A leucine sits among glutamines on one helix of an IclR family transcriptional regulator from Bacteroidota, offering a hydrophobic foothold in polar surroundings. A 78-residue minibinder lays two helices across it and a neighboring target helix. Every structure and binding effect here is computed, and none has been measured.

Target: MVQSVKRTMEILLYIAQNGNMVRLQDVADYLQVEKSTAHNLIKSLLELGYVEQDELTPRYQLTDKMYMLIPPKASIHVLKQYYRPILQQITALTQETSYLSIQMGTYIRHEFKCDPERRVRISLELGKEFVLLNSAIGNVFMAYSEHLRDSIMRSLNEEESKQLAEKLDKVVQNGYAEDYERLEKELNCIAVPVFENKRIVAVIGVSGPAFRFKEEEMMKAVAIVKQFVQP

Starting binder: PSEAMIEWRRQVEAEIAELVKAQKRDVAELNREAFEKGMSEEEYQRRWKELERKYQPKGEAFMAYTKEEYEEIKRREQ

Backbone model:
């Protein structure tokens, strides 16, 4: 452990958690160090531009430079930059269309895709909203979003709710969902969740014509996708 | 699921892990070379296509147009 790195990070966290307005002595007390040691660390953070002294008081606060260290929440632009080469690799291995989808309220939307170089392939429309029910992608979002699940369940009768709950339990148990022609005739799909900070932020799907994208190919596709989205 | 299905899945997953590891290694090498040598976009895409062909599934069945063609080709490949 490099002590100066540890202390620096502890100072930043302390300032953030204490109203973004702290005294030098409070920092020294928190770190259990001499005031001169805390001063030197804060002076370095001032010189780097991550901390500034308040105009009206002898207190310190984090600057807006800290936002440069925090990546944007899962924006479409960030997802495309990070996952586009991953989809290319998935499609290279599966030779079926891979895609990334987001939740939009009670709908899903496909944001980008990679098509195989095959004459027969699925037709997948980007930017269009699709319903959650009867889709592998929708089942993944419902399995990992309690509020979404509850909202959808309230629109179902008792038998439908029971059937969906059992399906979603299997999705959580297995870590993926699959669909055999339930969404569309002659179309089979698999879907794998993408998490950020333990929260589902997207789904990666692989879909293909049912005559060639069957149980074995679908299981291989799941295994392939998991290699890219599970650490 | 049956015990045979579970074992088959484990074997498939292990094979896929090695295949993806190899693909990731080749892609990382291409990207490193592109960065170090200043590779043109055209050359990068050409090299990418070579990697795609290396890792794509093999066989005539991938060109099949209909279910009937696919099943006939699969029968002949067995």
């Amino acid at each position: 452990m490099v002590q100066s790195v540890k202390r620096t990070m502890e100072i930043l966290l302390y300032i953030a958690q204490n109203g973004n307005m702290v005294r030098l002595q409070d920092v020294a007390d928190y770190l259990q160090v001499e005031k001169s040691t805390a001063h030197n660390l804060i002076k370095s953070l001032l010189e780097l531009g991550y901390v500034e002294q308040d105009e009206l008081t002898p207190r310190y606060q984090l600057t807006d430079k800290m936002y440069m260290l925090i990546p944007p929440k899962a924006s479409i632009h960030v997802l495309k930059q990070y996952y586009r080469p991953i989809l290319q690799q998935i499609t290279a291995l599966t030779q079926e269309t891979s895609y990334l989808s987001i939740q939009m309220g009670t709908y899903i939307r496909h944001e980008f895709k990679c098509d195989p170089e095959r004459r027969v392939r699925i037709s997948l429309e980007l930017g269009k909203e699709f319903v959650l029910l009867n889709s592998a992608i929708g089942n993944v979002f419902m399995a990992y979003s309690e509020h979404l699940r509850d909202s959808i369940m309230r629109s179902l009768n008792e038998e439908e709710s029971k059937q969906l709950a059992e399906k979603l339990d299997k999705v959580v148990q297995n870590g993926y969902a699959e669909d055999y022609e339930r969404l569309e005739k002659e179309l089979n799909c698999i879907a794998v969740p993408v998490f950020e900070n333990k929260r589902i932020v997207a789904v990666i799907g692989v879909s293909g014509p049912a005559f060639r994208f069957k149980e074995e190919e679908m299981m291989k596709a799941v295994a392939i996708v998991k290699q890219f989205v599970q650490p | 699921p049956s015990e045979a299905m579970i074992e088959w899945r484990r074997q498939v997953e292990a094979e896929i892990a090695e295949l993806v590891k190899a693909q990731k290694r080749d892609v990382a090498e291409l990207n490193r070379e592109a960065f170090e040598k200043g590779m043109s976009e055209e050359e990068y895409q050409r090299r990418w296509k070579e990697l795609e062909r290396k890792y794509q599934p093999k066989g005539e069945a991938f060109m099949a147009y209909t279910k009937e063609e696919y099943e006939e080709i699969k029968r002949r490949e067995q």

Each design makes one replacement in the parent, the best binder so far.

What does Phe62Leu do to the binder's second helix, where Phe62 rests against target Gln95?

Result: The design is far superior by the score and becomes the parent. Leu62 has no steady target contact, but binder Thr66 gains a hydrogen bond to target Lys220, binder Lys67 a salt bridge to target Glu217, and binder Tyr70 contact with target Glu216. Binder Lys49 loses its salt bridge to target Glu117. The benefit seems indirect, perhaps from the helix settling differently.

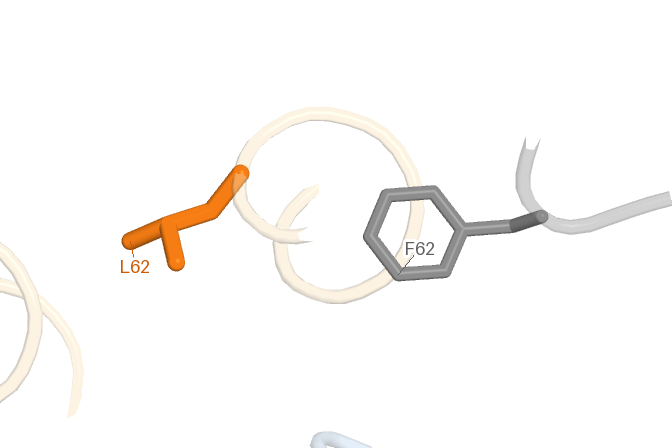
Phe62Leu, with the old binder overlaid on the new pose; in close-ups, old side chains are gray, new ones orange and any target residues blue. Each close-up shows one of several predicted models, with close polar atoms joined by dashes; the description keeps to bonds found in a majority of the models.

Binder Met63 lies against target Lys220 and hydrogen-bonds to it through the backbone. How does Met63Glu fare?

Result: It is predicted to be deleterious. Glu63 touches target Glu217 and Lys220, but brings negative charge close to Glu216 and Glu217. Repulsion probably outweighs the contacts gained elsewhere.

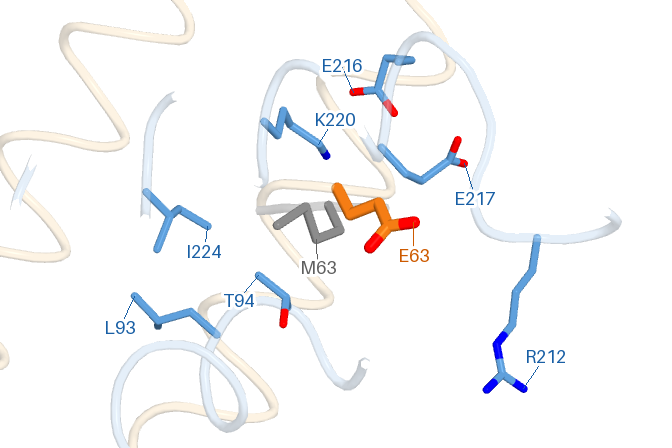
Met63Glu beside target Glu216, Glu217 and Lys220.

What about Gln56Tyr, where the binder's glutamine touches and hydrogen-bonds to target Gln95?

Result: The predicted effect is neutral, so the parent stays. Tyr56 meets target Ala92 and Glu117 and makes a backbone hydrogen bond to Gln95, apparently an even trade.

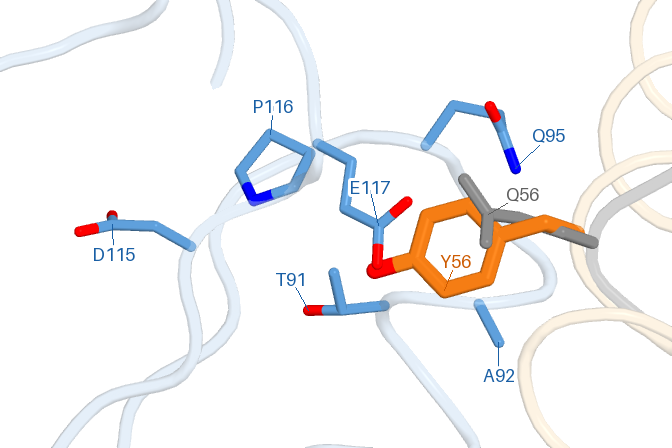
Gln56Tyr with target Ala92, Gln95 and Glu117.

Binder Tyr70 leans on target Glu216. What follows from Tyr70Ala?

Result: This design is inferior by the score. Alanine hardly reaches Glu216, and binder Gln56 loses its hydrogen bond to target Gln95. The ring likely supplies useful packing at this end of the interface.

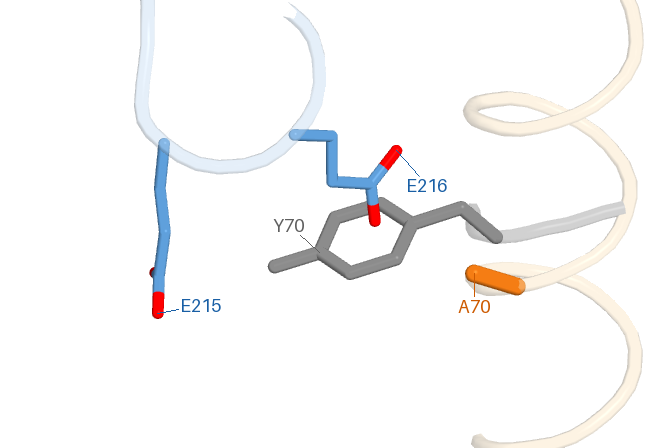
Tyr70Ala near target Glu215 and Glu216.

How does Met63Val compare with the binder methionine that rests on target Lys220?

Result: It is predicted to destabilize the complex greatly. Val63 keeps the backbone hydrogen bond to Lys220 but loses the packing, and hydrogen bonds to target Gln88 and Gln95 disappear elsewhere. Valine may be too short, and its branching near the backbone suits helices poorly.

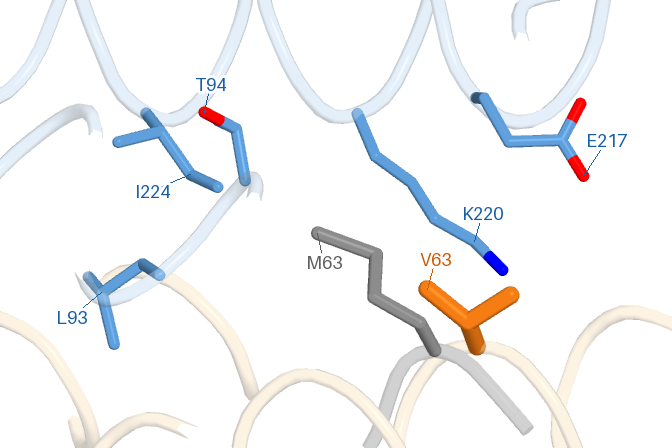
Met63Val with target Thr94, Lys220 and Ile224.

Binder Ala61 makes no lasting contact with the target. What happens with Ala61Pro?

Result: The design is far inferior by the score, and its position on the target is uncertain. Proline lacks the backbone hydrogen that a helix relies on, so it probably distorts the second helix.

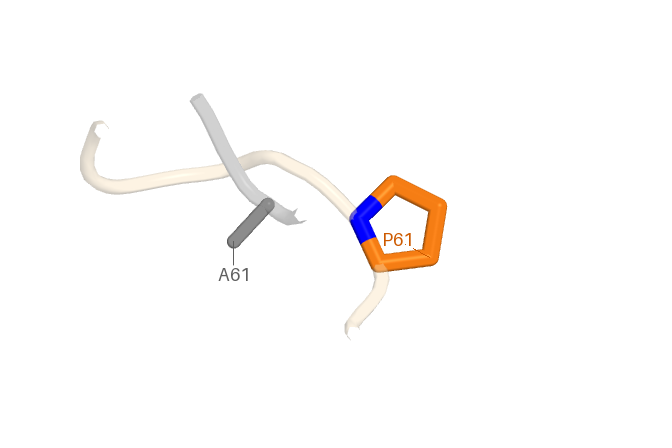
Ala61Pro overlaid on the parent's pose.

What does Met63Phe bring to the spot where the binder's methionine meets target Lys220?

Result: The replacement is predicted to be beneficial and joins Leu62 in the new parent. Phe63 keeps the backbone hydrogen bond and nestles against target Thr94, Glu217, Lys220 and Ile224. A large, uncharged ring seems to fill this space between the target helices better than methionine, with the reach that valine lacks and none of glutamate's repulsion.

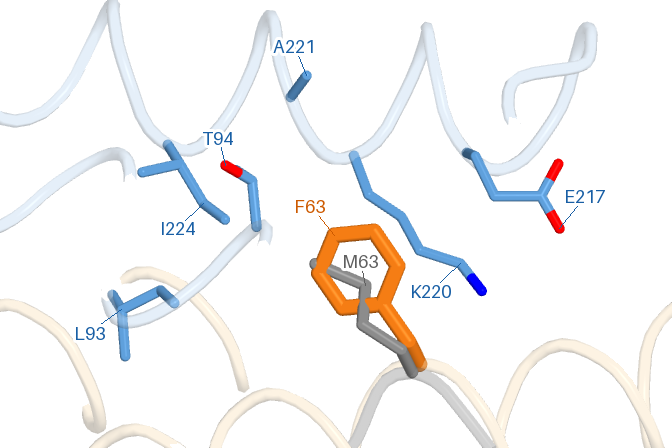
Met63Phe among target Thr94, Glu217, Lys220 and Ile224.

On the binder's first helix, Lys24 hydrogen-bonds to the backbone of target Gln227 and lies along Phe228. What is the effect of Lys24Ala?

Result: By the score, it is inferior to the parent. Ala24 loses both interactions and only grazes target Gln89. Lysine likely serves twice here, with its carbon chain packing and its tip bonding.

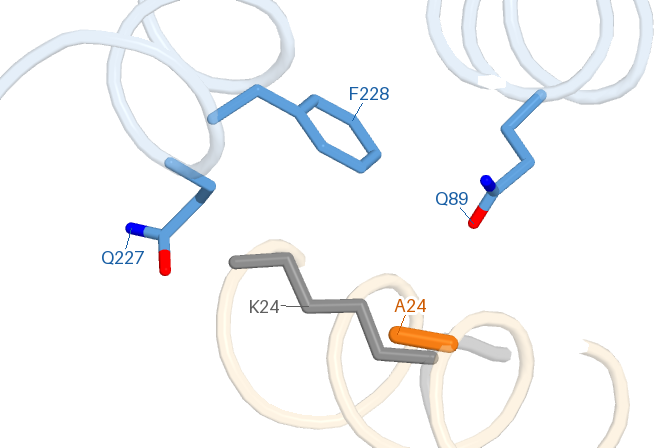
Lys24Ala with target Gln89, Gln227 and Phe228.

And Val20Asn, where the binder's valine presses against target Gln227 and Phe228?

Result: A strongly deleterious effect is predicted, with no reliable arrangement of the complex. Asparagine is similar in size, but burying its polar amide against an aromatic ring is plausibly costly.

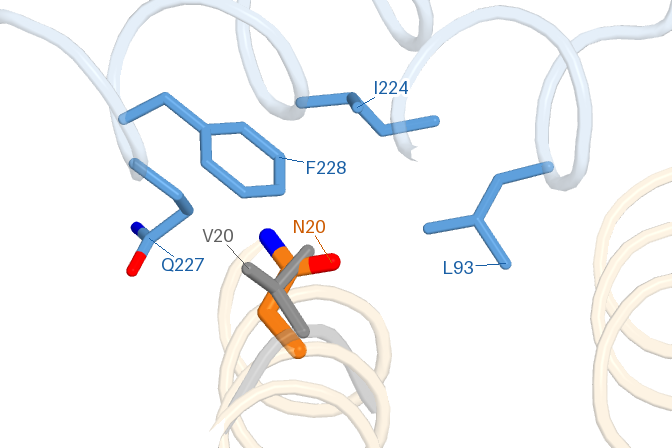
Val20Asn overlaid on the parent's pose, near target Ile224, Gln227 and Phe228.

Binder Trp48 covers target Pro85, Gln88 and Gln89 and hydrogen-bonds to Gln88. Where does Trp48Gln rank?

Result: It is far inferior by the score. Gln48 merely brushes Pro85 and Gln88. Glutamine can form hydrogen bonds too, but presumably cannot replace the broad face of tryptophan.

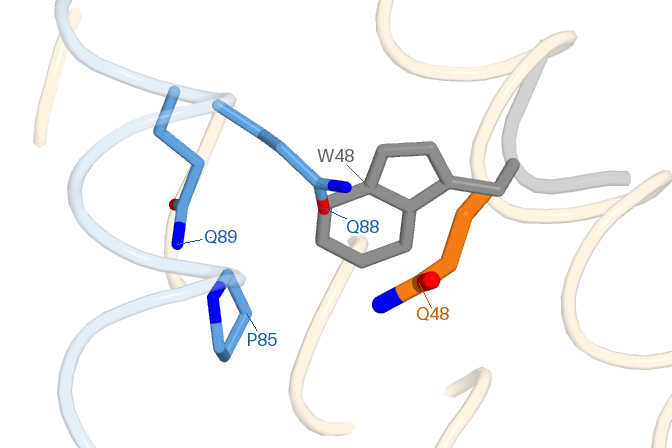
Trp48Gln beside target Pro85, Gln88 and Gln89.

What changes with Lys67His, given the binder lysine's salt bridges to target Glu216 and Glu217?

Result: The design is about level by the score, and the parent keeps lysine. His67 retains packing against Glu216 and hydrogen-bonds to it, which suggests that a polar contact can stand in for the salt bridges.

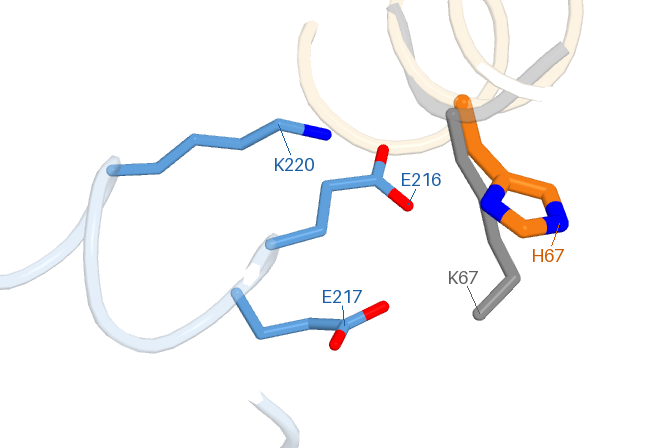
Lys67His with target Glu216, Glu217 and Lys220.

Binder Tyr55 sits against target Leu93, the leucine among the glutamines. What comes of Tyr55Lys?

Result: The complex is predicted to be greatly destabilized, and the new contacts cannot be assigned with confidence. A flexible, charged side chain is probably a poor substitute for a ring covering leucine.

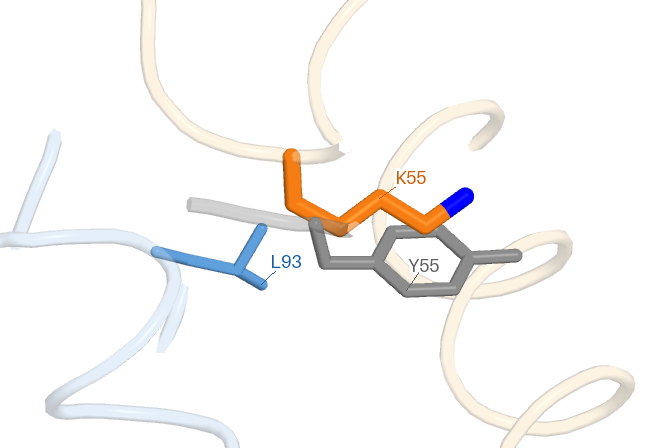
Tyr55Lys next to target Leu93.

In the current parent, binder Gln56 touches target Ala92 and Gln95. How does Gln56Met perform?

Result: It is predicted to be neutral and is not carried forward. Methionine touches the same residues, so the glutamine's amide appears dispensable.

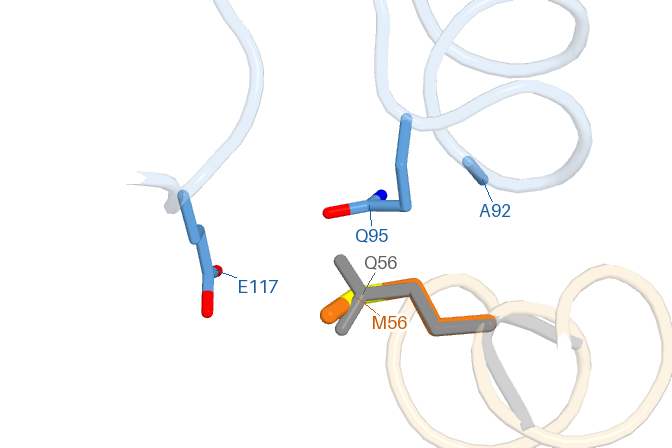
Gln56Met near target Ala92, Gln95 and Glu117.

Binder Gln23 contacts target Gln89 and Leu93 and hydrogen-bonds to the Gln89 backbone. What does Gln23Lys do?

Result: This design is far inferior by the score and cannot be placed reliably on the target. Lysine may miss the geometry of that hydrogen bond while burying a charge beside Leu93.

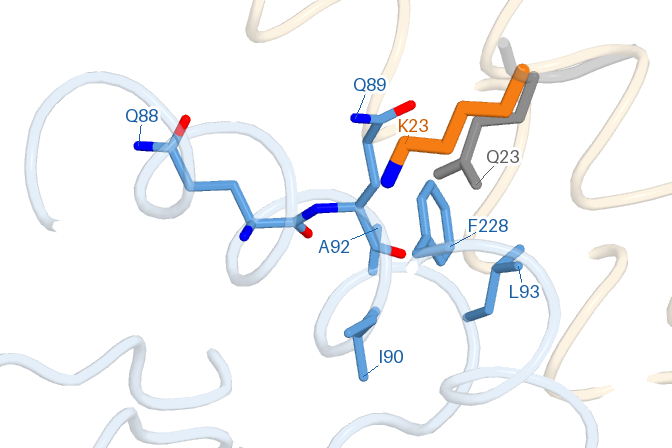
Gln23Lys overlaid on the parent's pose, with target Gln89, Leu93 and Phe228.

What of Gln56Phe, again replacing the binder glutamine that lies against target Ala92 and Gln95?

Result: It is predicted to be highly deleterious, leaving the binding geometry uncertain. Size alone is an unlikely cause, since tyrosine is neutral, albeit in the parent with Met63. The contacts do not explain the difference.

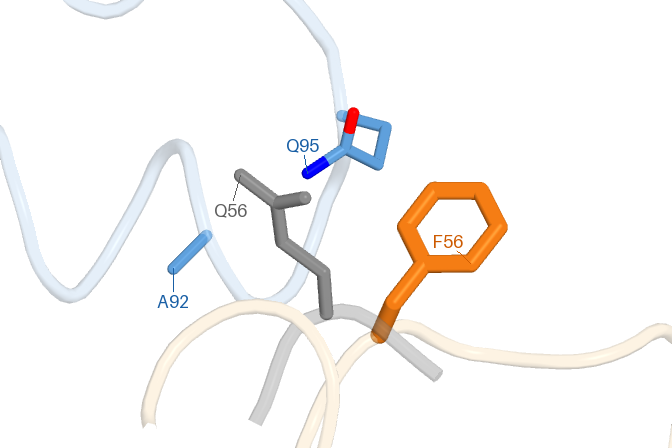
Gln56Phe beside target Ala92 and Gln95.

Binder Glu60 only skims target Leu93 and Gln95. How does Glu60Tyr turn out?

Result: A large destabilization of the complex is predicted, and no dependable placement emerges. The glutamate's slight contacts do not account for this, though a bulky ring might crowd the interface.

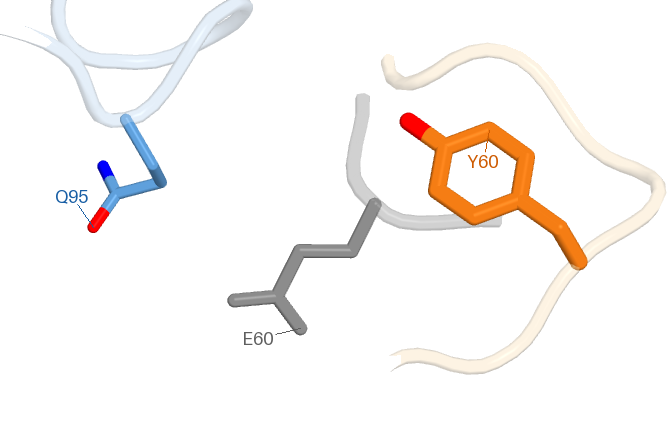
Glu60Tyr overlaid on the parent's pose, near target Gln95.

The best design overall is Phe62Leu + Met63Phe, which is far superior to the start by the score and has a confidently predicted interface.

Final binder: PSEAMIEWRRQVEAEIAELVKAQKRDVAELNREAFEKGMSEEEYQRRWKELERKYQPKGEALFAYTKEEYEEIKRREQ

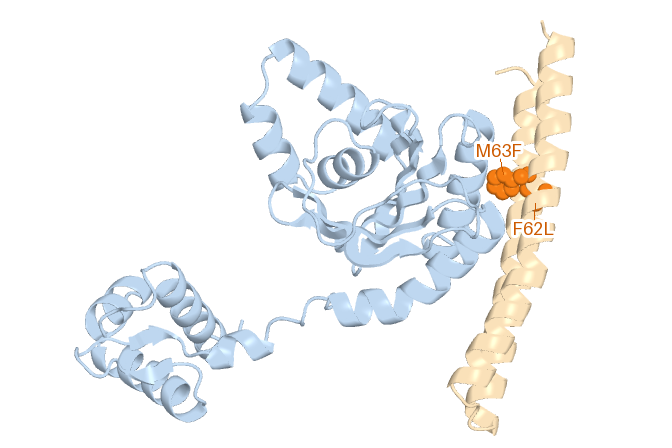
The final complex, with the target pale blue, the binder pale orange, and binder Leu62 and Phe63 as orange spheres.

For this target, the predictions favor hydrophobic cover held in place by well-positioned hydrogen bonds. On the binder's first helix, that means nonpolar Val20 and long Lys24 against target Gln227 and Phe228, with the neutral amide of binder Gln23 reaching the backbone of target Gln89. Binder Trp8, Val12, Ile16 and Leu19 add packing, though they are untested here.

On the second helix, the predictions favor aromatic rings: binder Trp48 over target Pro85, Gln88 and Gln89, binder Tyr55 on target Leu93, binder Phe63 between target Thr94 and Ile224, and binder Tyr70 on target Glu216. Binder position 62 does better with leucine than phenylalanine, 67 accepts lysine or histidine, and 56 accepts glutamine, methionine or, at least alongside Met63, tyrosine.

The predictions argue against shrinking the binder's side chains at 24, 48, 63 or 70, placing lysine against target Leu93 or asparagine against target Phe228, and adding negative charge near target Glu216 and Glu217. They also disfavor phenylalanine at binder position 56, tyrosine at 60 and proline at 61, a reminder that even positions with little target contact can matter.